Editing a minibinder against an Actinomycetes GAF domain-containing protein

The target was a GAF domain-containing protein from Actinomycetes, possibly just one domain of it.

Target sequence: MVRHDPIAEATDSLQLFSRVSARLRERVVFDAAVWSVTDPETGLVTAPMWVQNLDGGAQCYAYWECELLEETVIPFRELARSVTAAGALRWNTGDLPGRSAQYRRLRGQGVIDELRAVLRAGGKPWGVVSLFRSTGRAPFGPTEIDVVVGLSASLGARLRSLARPPVRRVGARRSVRARHDPFRPRRNRHLDQ

Starting binder sequence: EIIFSILFIIAKILGNKEDQEEFKKLLIEKDLKKAPKLLNKVFSSYYKEKGSEYEFSDRLYEKIKEIAIKFNNGEIDFKEFKKKIKSLV

Here is the predicted structure of the unmutated complex.
Amino acid sequence: MVRHDPIAEATDSLQLFSRVSARLRERVVFDAAVWSVTDPETGLVTAPMWVQNLDGGAQCYAYWECELLEETVIPFRELARSVTAAGALRWNTGDLPGRSAQYRRLRGQGVIDELRAVLRAGGKPWGVVSLFRSTGRAPFGPTEIDVVVGLSASLGARLRSLARPPVRRVGARRSVRARHDPFRPRRNRHLDQ
Amino acid sequence: EIIFSILFIIAKILGNKEDQEEFKKLLIEKDLKKAPKLLNKVFSSYYKEKGSEYEFSDRLYEKIKEIAIKFNNGEIDFKEFKKKIKSLV
């Protein structure tokens, strides 16, 4: 019997994020999510970014503004260096609301907690994820954190693999068509939905 | 390879409101081919306001990347990161 694994069949990071997020919802309750690729040397969030149930324009801009320009409680750069690849804002801070711009922004959006993780391979961050719970839910706890920690290495390795261009051994010459491909439409708009 | 977070940093710290809105649109549309032109515009506008001429270069982008690496590694804090970014120009 042949079994298909949609996650294993993903061909780019947006497909991977979409399919993993759907599978993760079977084990972890969350109301919104942001998945992003990171540059492994800088740890900075790059494109593409996959957003579920948030205003993709304004909230994405505010998300990056906070992470890059403001002090955060659990910055992705600290998680990338930590033994544990994930943490939750309220669990890790002892449930002290109003201490950070990060938390105040979330409360203004009707969000009561954020669980964030780094997806890493070879000690380098290849992606990040934020999961959000809205008002009316319990905060994230160690069970949810542990589930997401368990995904870090495999997803990091998948993102690293997807970031590398294919290596051609036959012919030895590199085609210049990849840099000047006029038939490459902006297909990422299709995947951003 | 262009790191969108560096572009965001440049637009937020050095750009005017129009530059920041144009960068936000670029991120939403994921139109990477416009990034070098936007960087040149941001630097030119910033230095025109200060009474000097400045032209964007790949060397400046790489310098910002090096400062971001130090910030990411915890070698400098956010206050020093901002100071170093503004002093590059």
């Amino acid at each position: 019997m042949v079994r298909h694994d949609p996650i294993a069949e993903a061909t780019d990071s947006l497909q991977l994020f979409s399919r993993v997020s759907a599978r993760l919802r079977e084990r972890v309750v969350f109301d919104a999510a942001v998945w992003s690729v990171t540059d492994p040397e800088t740890g900075l969030v790059t494109a593409p970014m996959w957003v579920q149930n948030l205003d993709g324009g304004a909230q994405c801009y505010a998300y990056w503004e906070c992470e890059l320009l403001e002090e955060t409680v659990i910055p992705f750069r600290e998680l990338a260096r930590s033994v544990t690849a994930a943490g939750a804002l309220r669990w890790n801070t002892g449930d002290l609301p109003g201490r950070s711009a990060q938390y105040r922004r979330l409360r203004g959006q009707g969000v009561i907690d954020e669980l964030r993780a780094v997806l890493r391979a070879g000690g380098k961050p290849w992606g990040v994820v934020s999961l959000f719970r809205s008002t009316g839910r319990a905060p994230f706890g160690p069970t949810e954190i542990d589930v997401v920690v368990g995904l870090s290495a495999s997803l990091g390795a998948r993102l690293r693999s997807l970031a590398r261009p294919p290596v051609r051994r036959v012919g030895a010459r590199r085609s210049v068509r990849a840099r000047h491909d006029p038939f490459r439409p902006r297909r990422n708009r299709h995947l951003d939905q | 390879e262009i790191i969108f977070s560096i572009l965001f940093i440049i637009a937020k710290i050095l750009g005017n409101k129009e530059d920041q809105e144009e960068f936000k649109k670029l991120l939403i549309e994921k139109d990477l081919k416009k990034a070098p032109k936007l960087l040149n515009k941001v630097f030119s506008s910033y230095y025109k306001e200060k009474g000097s001429e400045y032209e964007f270069s790949d060397r400046l982008y790489e310098k910002i990347k090096e400062i971001a690496i130090k910030f990411n590694n915890g070698e400098i804090d956010f206050k020093e990161f901002k100071k170093k970014i503004k002093s590059l120009v």

All structures and outcomes here are computed predictions, and none was tested experimentally.

The first round changed the binder's isoleucine 9 to alanine, lysine 33 to glutamate and glycine 74 to tryptophan. The variant was predicted to bind far less strongly than the starting design, which remained the incumbent. No reliable binding arrangement emerged. Of these residues, only Gly74 had grazed the target, at Arg81. Its loop may not have tolerated a bulky side chain, but no edit could be singled out.

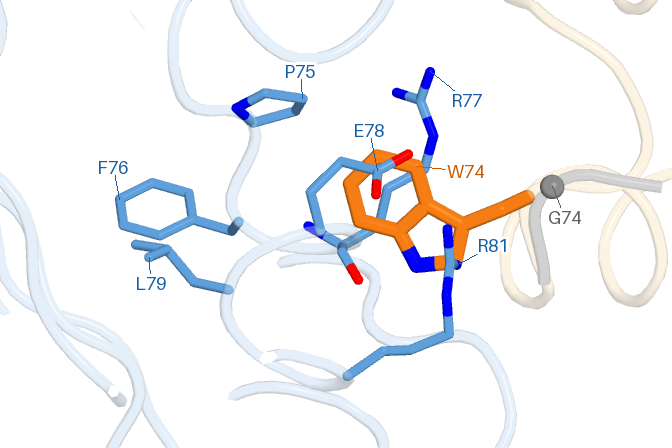
Glycine 74 to tryptophan, laid onto the earlier pose near target Arg77, Glu78 and Arg81, with the old side chain gray, the new one orange and the target's residues blue. Here and below, any dashes link polar atoms that lie close in one sampled model; only those that persist from model to model count as bonds in the text.

When leucine 27 to arginine was introduced in helix 2, the modelled complex was about as tight, and the incumbent stayed. Leu27 had rested on target Trp64, whereas arginine only brushed target Met49, Gly57, Cys60 and Tyr61. The leucine contact therefore seemed dispensable.

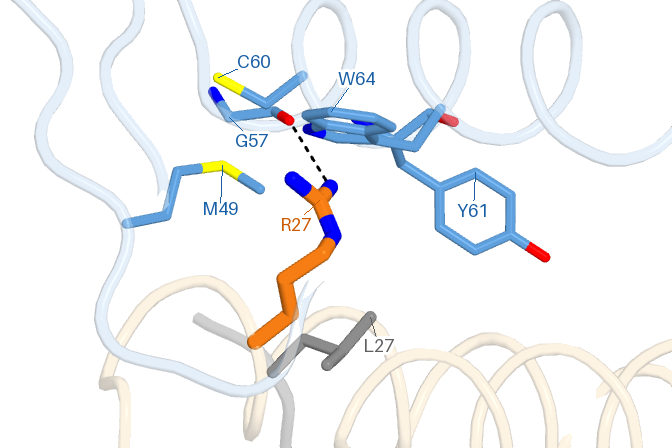
Leucine 27 to arginine, beside target Met49, Tyr61 and Trp64.

Phenylalanine 8 to leucine, asparagine 72 to histidine and phenylalanine 78 to proline came together, with a favorable effect on predicted binding. The variant became the incumbent. In helix 1, Leu8 retained target Tyr61, Trp64 and Glu65 but no longer reached Leu68 and Leu69. In helix 4, His72 preserved asparagine's contact with target Thr42 and its backbone hydrogen bond to Arg81, and added Gly43 and Pro125. In helix 5, Pro78 lay against target Glu70 and Glu71 instead of Leu68 and Leu69. Binder Ile2 also settled onto target Asp39 and Leu44, and binder Ile13 onto target Leu69. Removing two large rings may have let the helices seat differently, though the credit could not be divided.

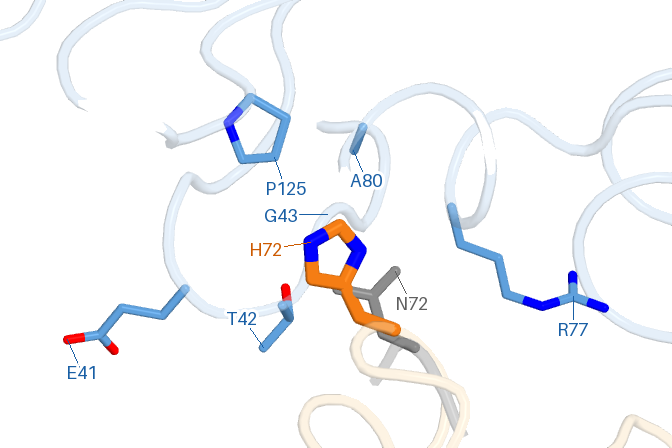
Asparagine 72 to histidine, near target Thr42, Gly43 and Pro125.

The glutamate 1 to aspartate variant was predicted to bind far more strongly, and it became the incumbent. The edit shortened the N-terminal side chain by a methylene while preserving its negative charge. Both residues merely skimmed target Thr46 and Ala47, so the contacts did not explain the gain.

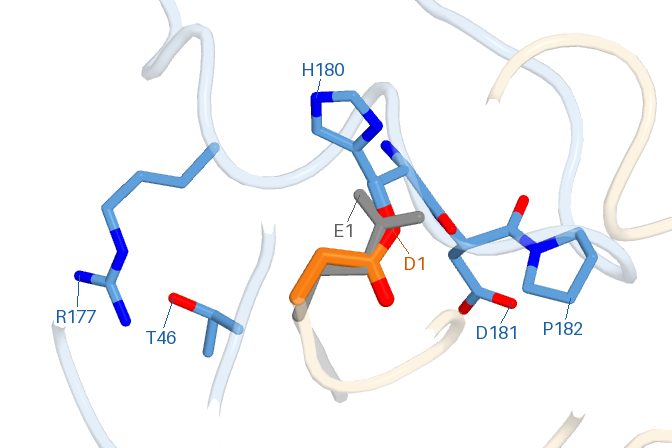
Glutamate 1 to aspartate, near target Thr46, Arg177 and His180.

With isoleucine 2 to phenylalanine, leucine 8 to asparagine and lysine 24 to alanine, the modelled complex was much weaker, and the edits were dropped. The binder shifted on the target. Phe2 exchanged target Leu44 for Thr42, Asn8 held only Trp64, and Ala24 met Cys60 instead of Tyr61. The salt bridge from binder Lys12 to target Glu65 also broke. Polar asparagine was plausibly a poor match for the aromatic patch, but its effect was not isolated.

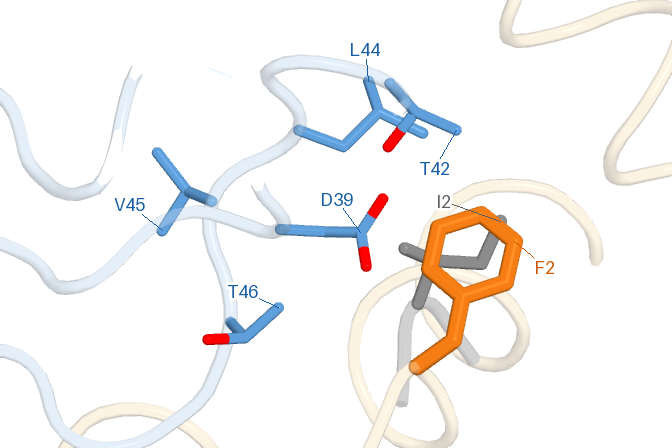
Isoleucine 2 to phenylalanine, near target Asp39, Thr42 and Leu44.

Glutamate 21 to methionine, in helix 2, was neutral for predicted binding and was not kept. Neither side chain made lasting contact with the target, which probably explained the tolerance. Binder Gln20 left target Tyr61 at no evident cost.

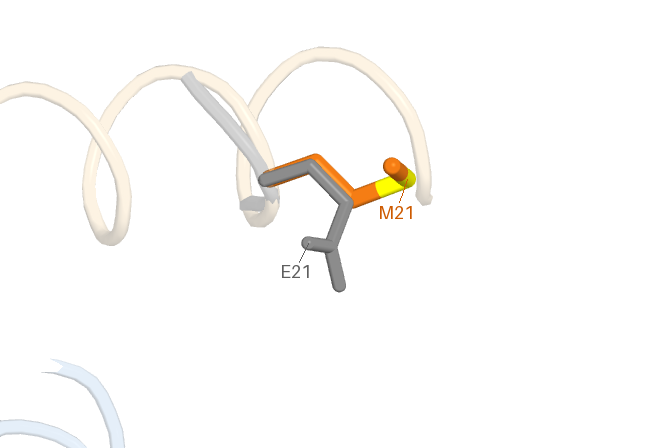
Glutamate 21 to methionine, with no target residue close enough to draw.

The lysine 24 to isoleucine variant was predicted to bind far less strongly than the incumbent and was discarded. Lys24, in helix 2, had lain against target Tyr61. Isoleucine preserved that contact and added Gly57, but binder Ile13 and Lys82 both lost interactions with target Leu69. A rigid, branched side chain may have seated the binder less well than flexible lysine, and the lost charge may also have mattered.

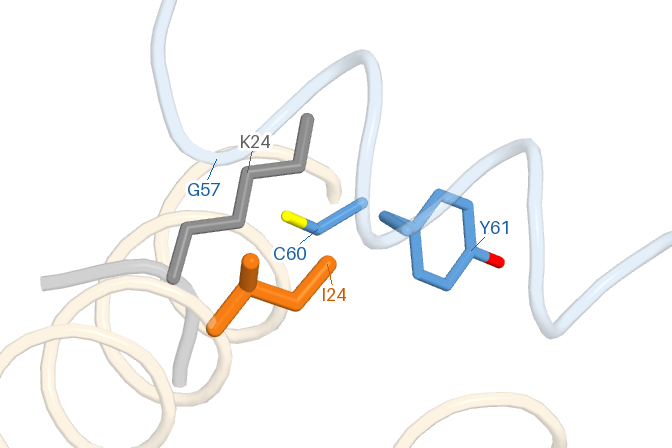
Lysine 24 to isoleucine, with the old binder laid onto the new pose, beside target Gly57, Cys60 and Tyr61.

When leucine 39 to valine was introduced in helix 3, the computed complex was much weaker, so the incumbent stood. Neither residue steadily touched the target, yet binder Gln20 came away from target Tyr61 and binder Phe81 from target Leu69. Leucine may have supported the binder's own fold, a job that the shorter, less helix-friendly valine would do poorly.

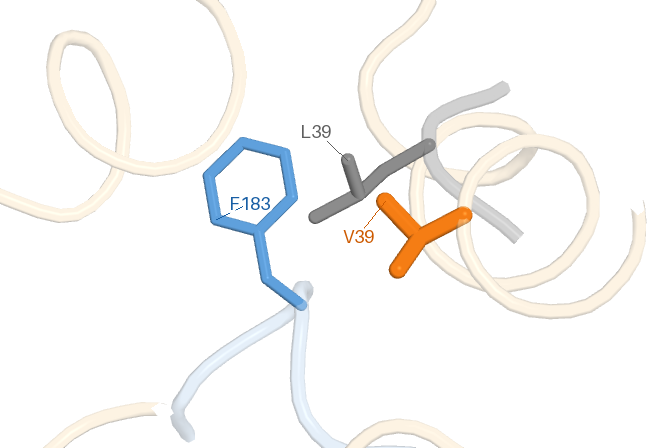
Leucine 39 to valine, near target Phe183.

Isoleucine 2 to phenylalanine, this time alone, was strongly unfavorable for predicted binding and was not kept. Ile2, in the N-terminal loop, had sat against target Asp39 and Leu44. The ring stayed on Asp39 but traded Leu44 for Thr46. Both Phe2 variants lost Leu44, suggesting that a compact aliphatic side chain fitted this hydrophobic spot better.

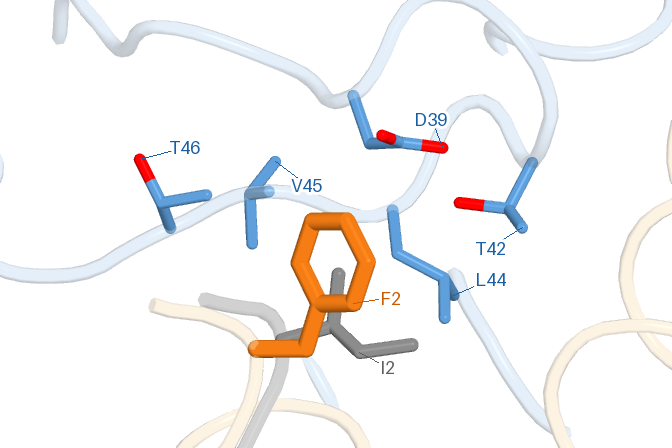
Isoleucine 2 to phenylalanine, beside target Asp39, Leu44 and Thr46.

The lysine 82 to aspartate variant was expected to bind far less strongly, leaving the incumbent in place. From helix 5, Lys82 had touched target Leu69 and donated a hydrogen bond to its backbone. Aspartate did neither. It also put a negative charge near a target stretch that includes Glu70 and Glu71, where repulsion was plausible.

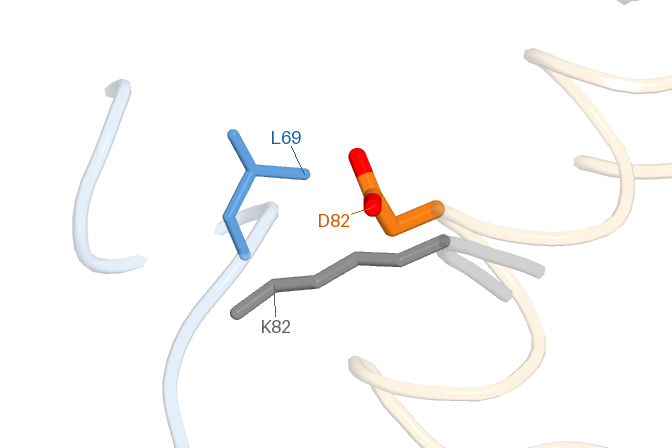
Lysine 82 to aspartate, near target Leu69.

With serine 5 to glycine, leucine 39 to glutamine and isoleucine 69 to lysine, the modelled complex was weaker, and none of the edits was retained. Ser5, in helix 1, had rested on target Leu44 and hydrogen bonded to the Val45 backbone, whereas glycine offered only a bond between backbones. Gln39, like leucine, had no steady target contact. Lys69 formed a salt bridge with target Glu41 but gave up Thr42. The binder shifted, and its Ile2 lost target Asp39 and Leu44. The new salt bridge apparently did not offset the combined changes.

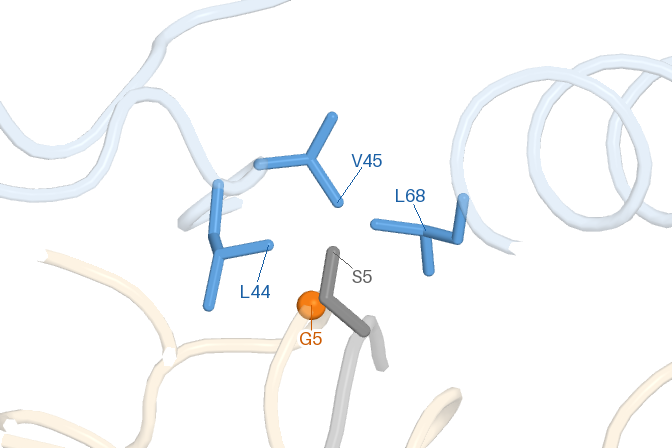
Serine 5 to glycine, beside target Leu44, Val45 and Leu68.

Histidine 72 to phenylalanine had a neutral effect on predicted binding, so histidine stayed. Phenylalanine preserved the contacts with target Thr42, Gly43, Pro125 and Arg81, and added Arg77 and Ala80, while binder Ile69 slipped off target Thr42. Either ring seemed acceptable, and the hydrogen bond to Arg81 needed only the binder's backbone.

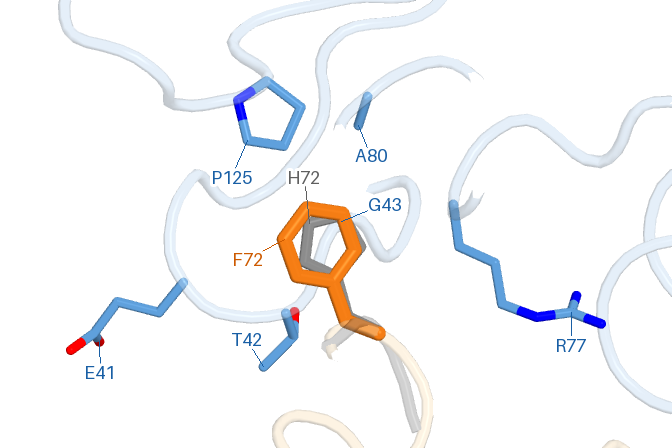
Histidine 72 to phenylalanine, beside target Thr42, Arg77, Ala80 and Pro125.

The aspartate 1 to serine variant was predicted to bind far less strongly and was set aside. Aspartate had grazed target Thr46 and Ala47, and serine grazed Ala47 and Leu191, too small a difference to explain the drop. Since glutamate had also fared worse than aspartate, both short length and negative charge may have mattered.

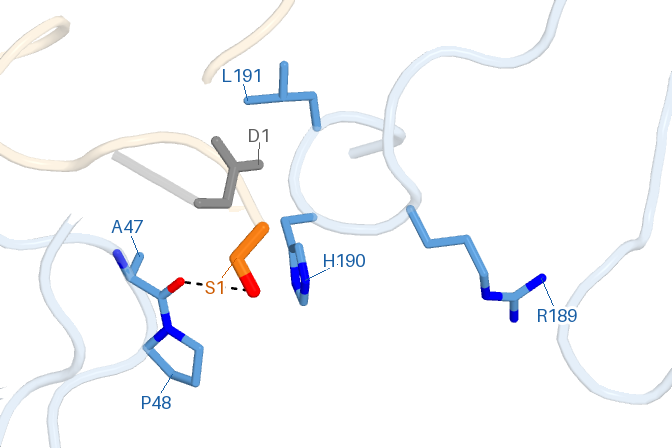
Aspartate 1 to serine, with the old binder laid onto the new pose, near target Ala47, Pro48 and Leu191.

When proline 36 to methionine, phenylalanine 56 to leucine and glycine 74 to glutamate were introduced, predicted binding was much weaker, and the incumbent held. No dependable placement on the target was found. Pro36 in helix 3 and Phe56 in a loop had made no steady target contact, and Gly74 had only brushed target Arg81. Both variants without a reliable pose had replaced Gly74, hinting that its loop needed glycine, but each carried other edits.

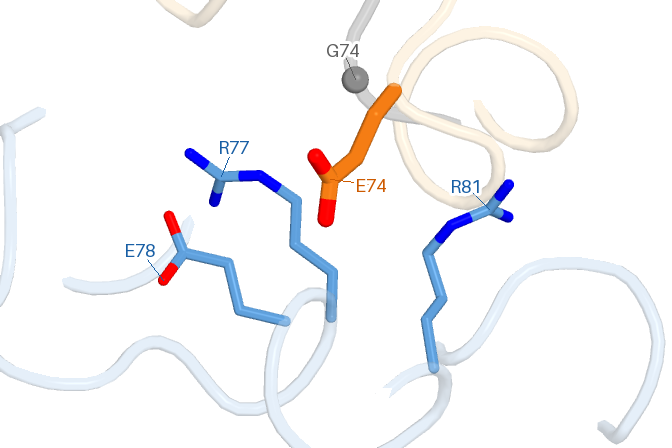
Glycine 74 to glutamate, near target Arg77, Glu78 and Arg81.

Lysine 82 to arginine was neutral for predicted binding and was not adopted. Like aspartate, arginine lost the contact and hydrogen bond with target Leu69. Those interactions thus seemed expendable, and charge better explained the difference between the two replacements.

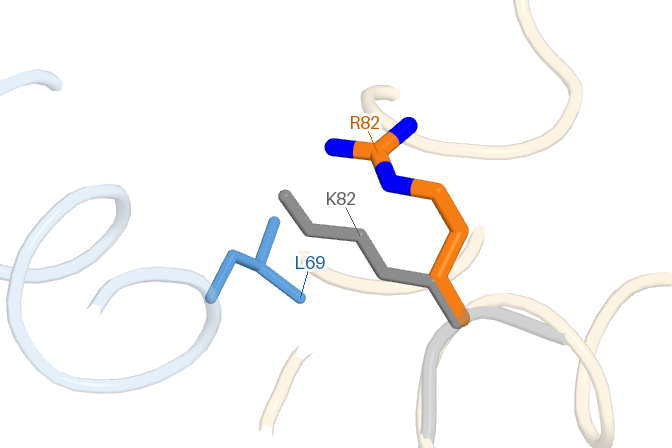
Lysine 82 to arginine, near target Leu69.

The isoleucine 69 to valine variant was predicted to bind about as strongly as the incumbent, which was retained. In helix 4, isoleucine had covered target Glu41 and Thr42, while valine reached only Thr42. The extra carbon apparently contributed little.

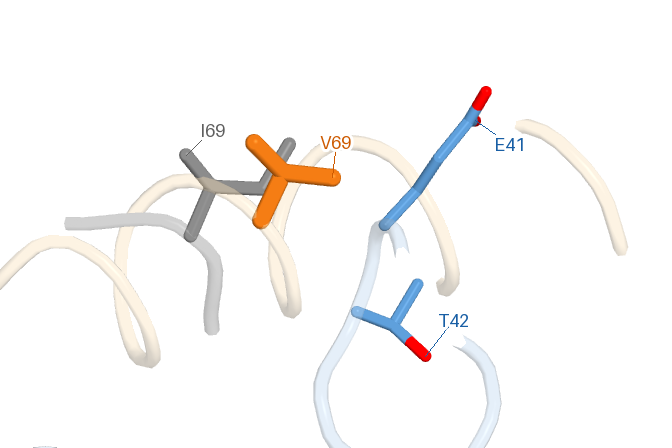
Isoleucine 69 to valine, beside target Glu41 and Thr42.

When leucine 27 to alanine was introduced, the modelled complex was tighter, and the variant became the incumbent. Leu27 had by then been resting on target Tyr61, whereas alanine just skimmed target Pro48. Binder Phe4, Lys30 and Leu32 all gained contact with that proline. Long arginine had brought no gain here in the starting design, so the small side chain probably helped by letting its neighbors close in.

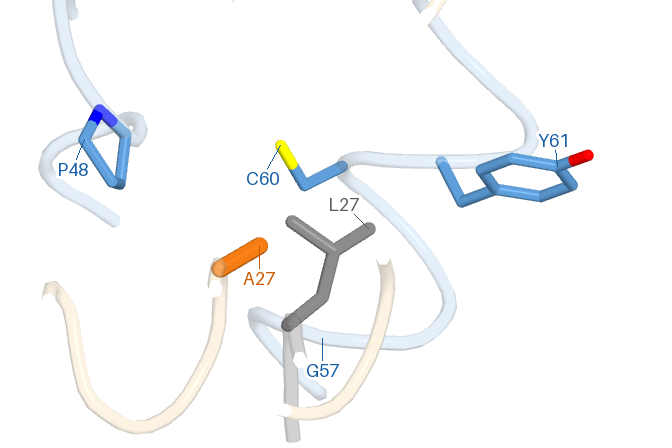
Leucine 27 to alanine, near target Pro48, Cys60 and Tyr61.

This was the best design overall, predicted to bind far more strongly than the start and with a confidently modelled interface. It carried glutamate 1 to aspartate, phenylalanine 8 to leucine, leucine 27 to alanine, asparagine 72 to histidine and phenylalanine 78 to proline.

Final binder sequence: DIIFSILLIIAKILGNKEDQEEFKKLAIEKDLKKAPKLLNKVFSSYYKEKGSEYEFSDRLYEKIKEIAIKFHNGEIDPKEFKKKIKSLV

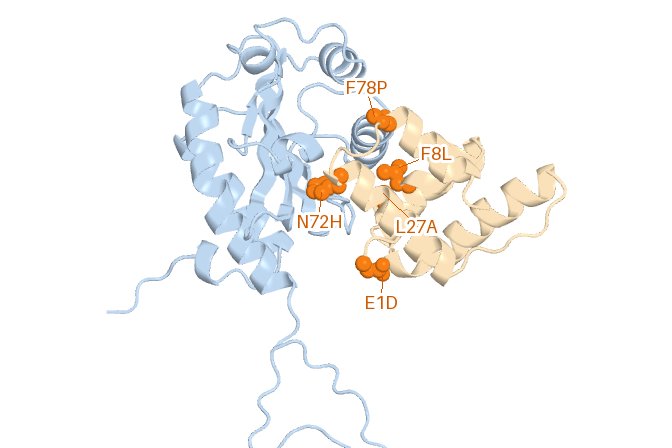
The whole final complex, with the target pale blue, the binder pale orange and the side chains that differ from the start as orange spheres.

The predictions favored well-fitted, largely nonpolar packing on this target. Binder Ile2 and Ala68 covered target Leu44, as did Ser5, which also hydrogen bonded to the target's Val45 backbone. Binder Leu8 met target Tyr61 and Trp64, with flexible Lys24 also on Tyr61. Binder Ile9 and Phe71 covered target Leu68, and binder Ile13, Pro78 and Phe81 covered target Leu69. Binder Lys12 and Lys65 formed salt bridges with target Glu65 and Glu41, respectively. Many of these residues were never varied alone.

Along the binder, the predictions favored aspartate at 1, a small side chain at 27 that left room around target Pro48, either histidine or phenylalanine at 72, and a positive charge at 82. They argued against serine or glutamate at 1, phenylalanine at 2, isoleucine at 24, valine at 39, aspartate at 82 and, less certainly, any replacement of Gly74.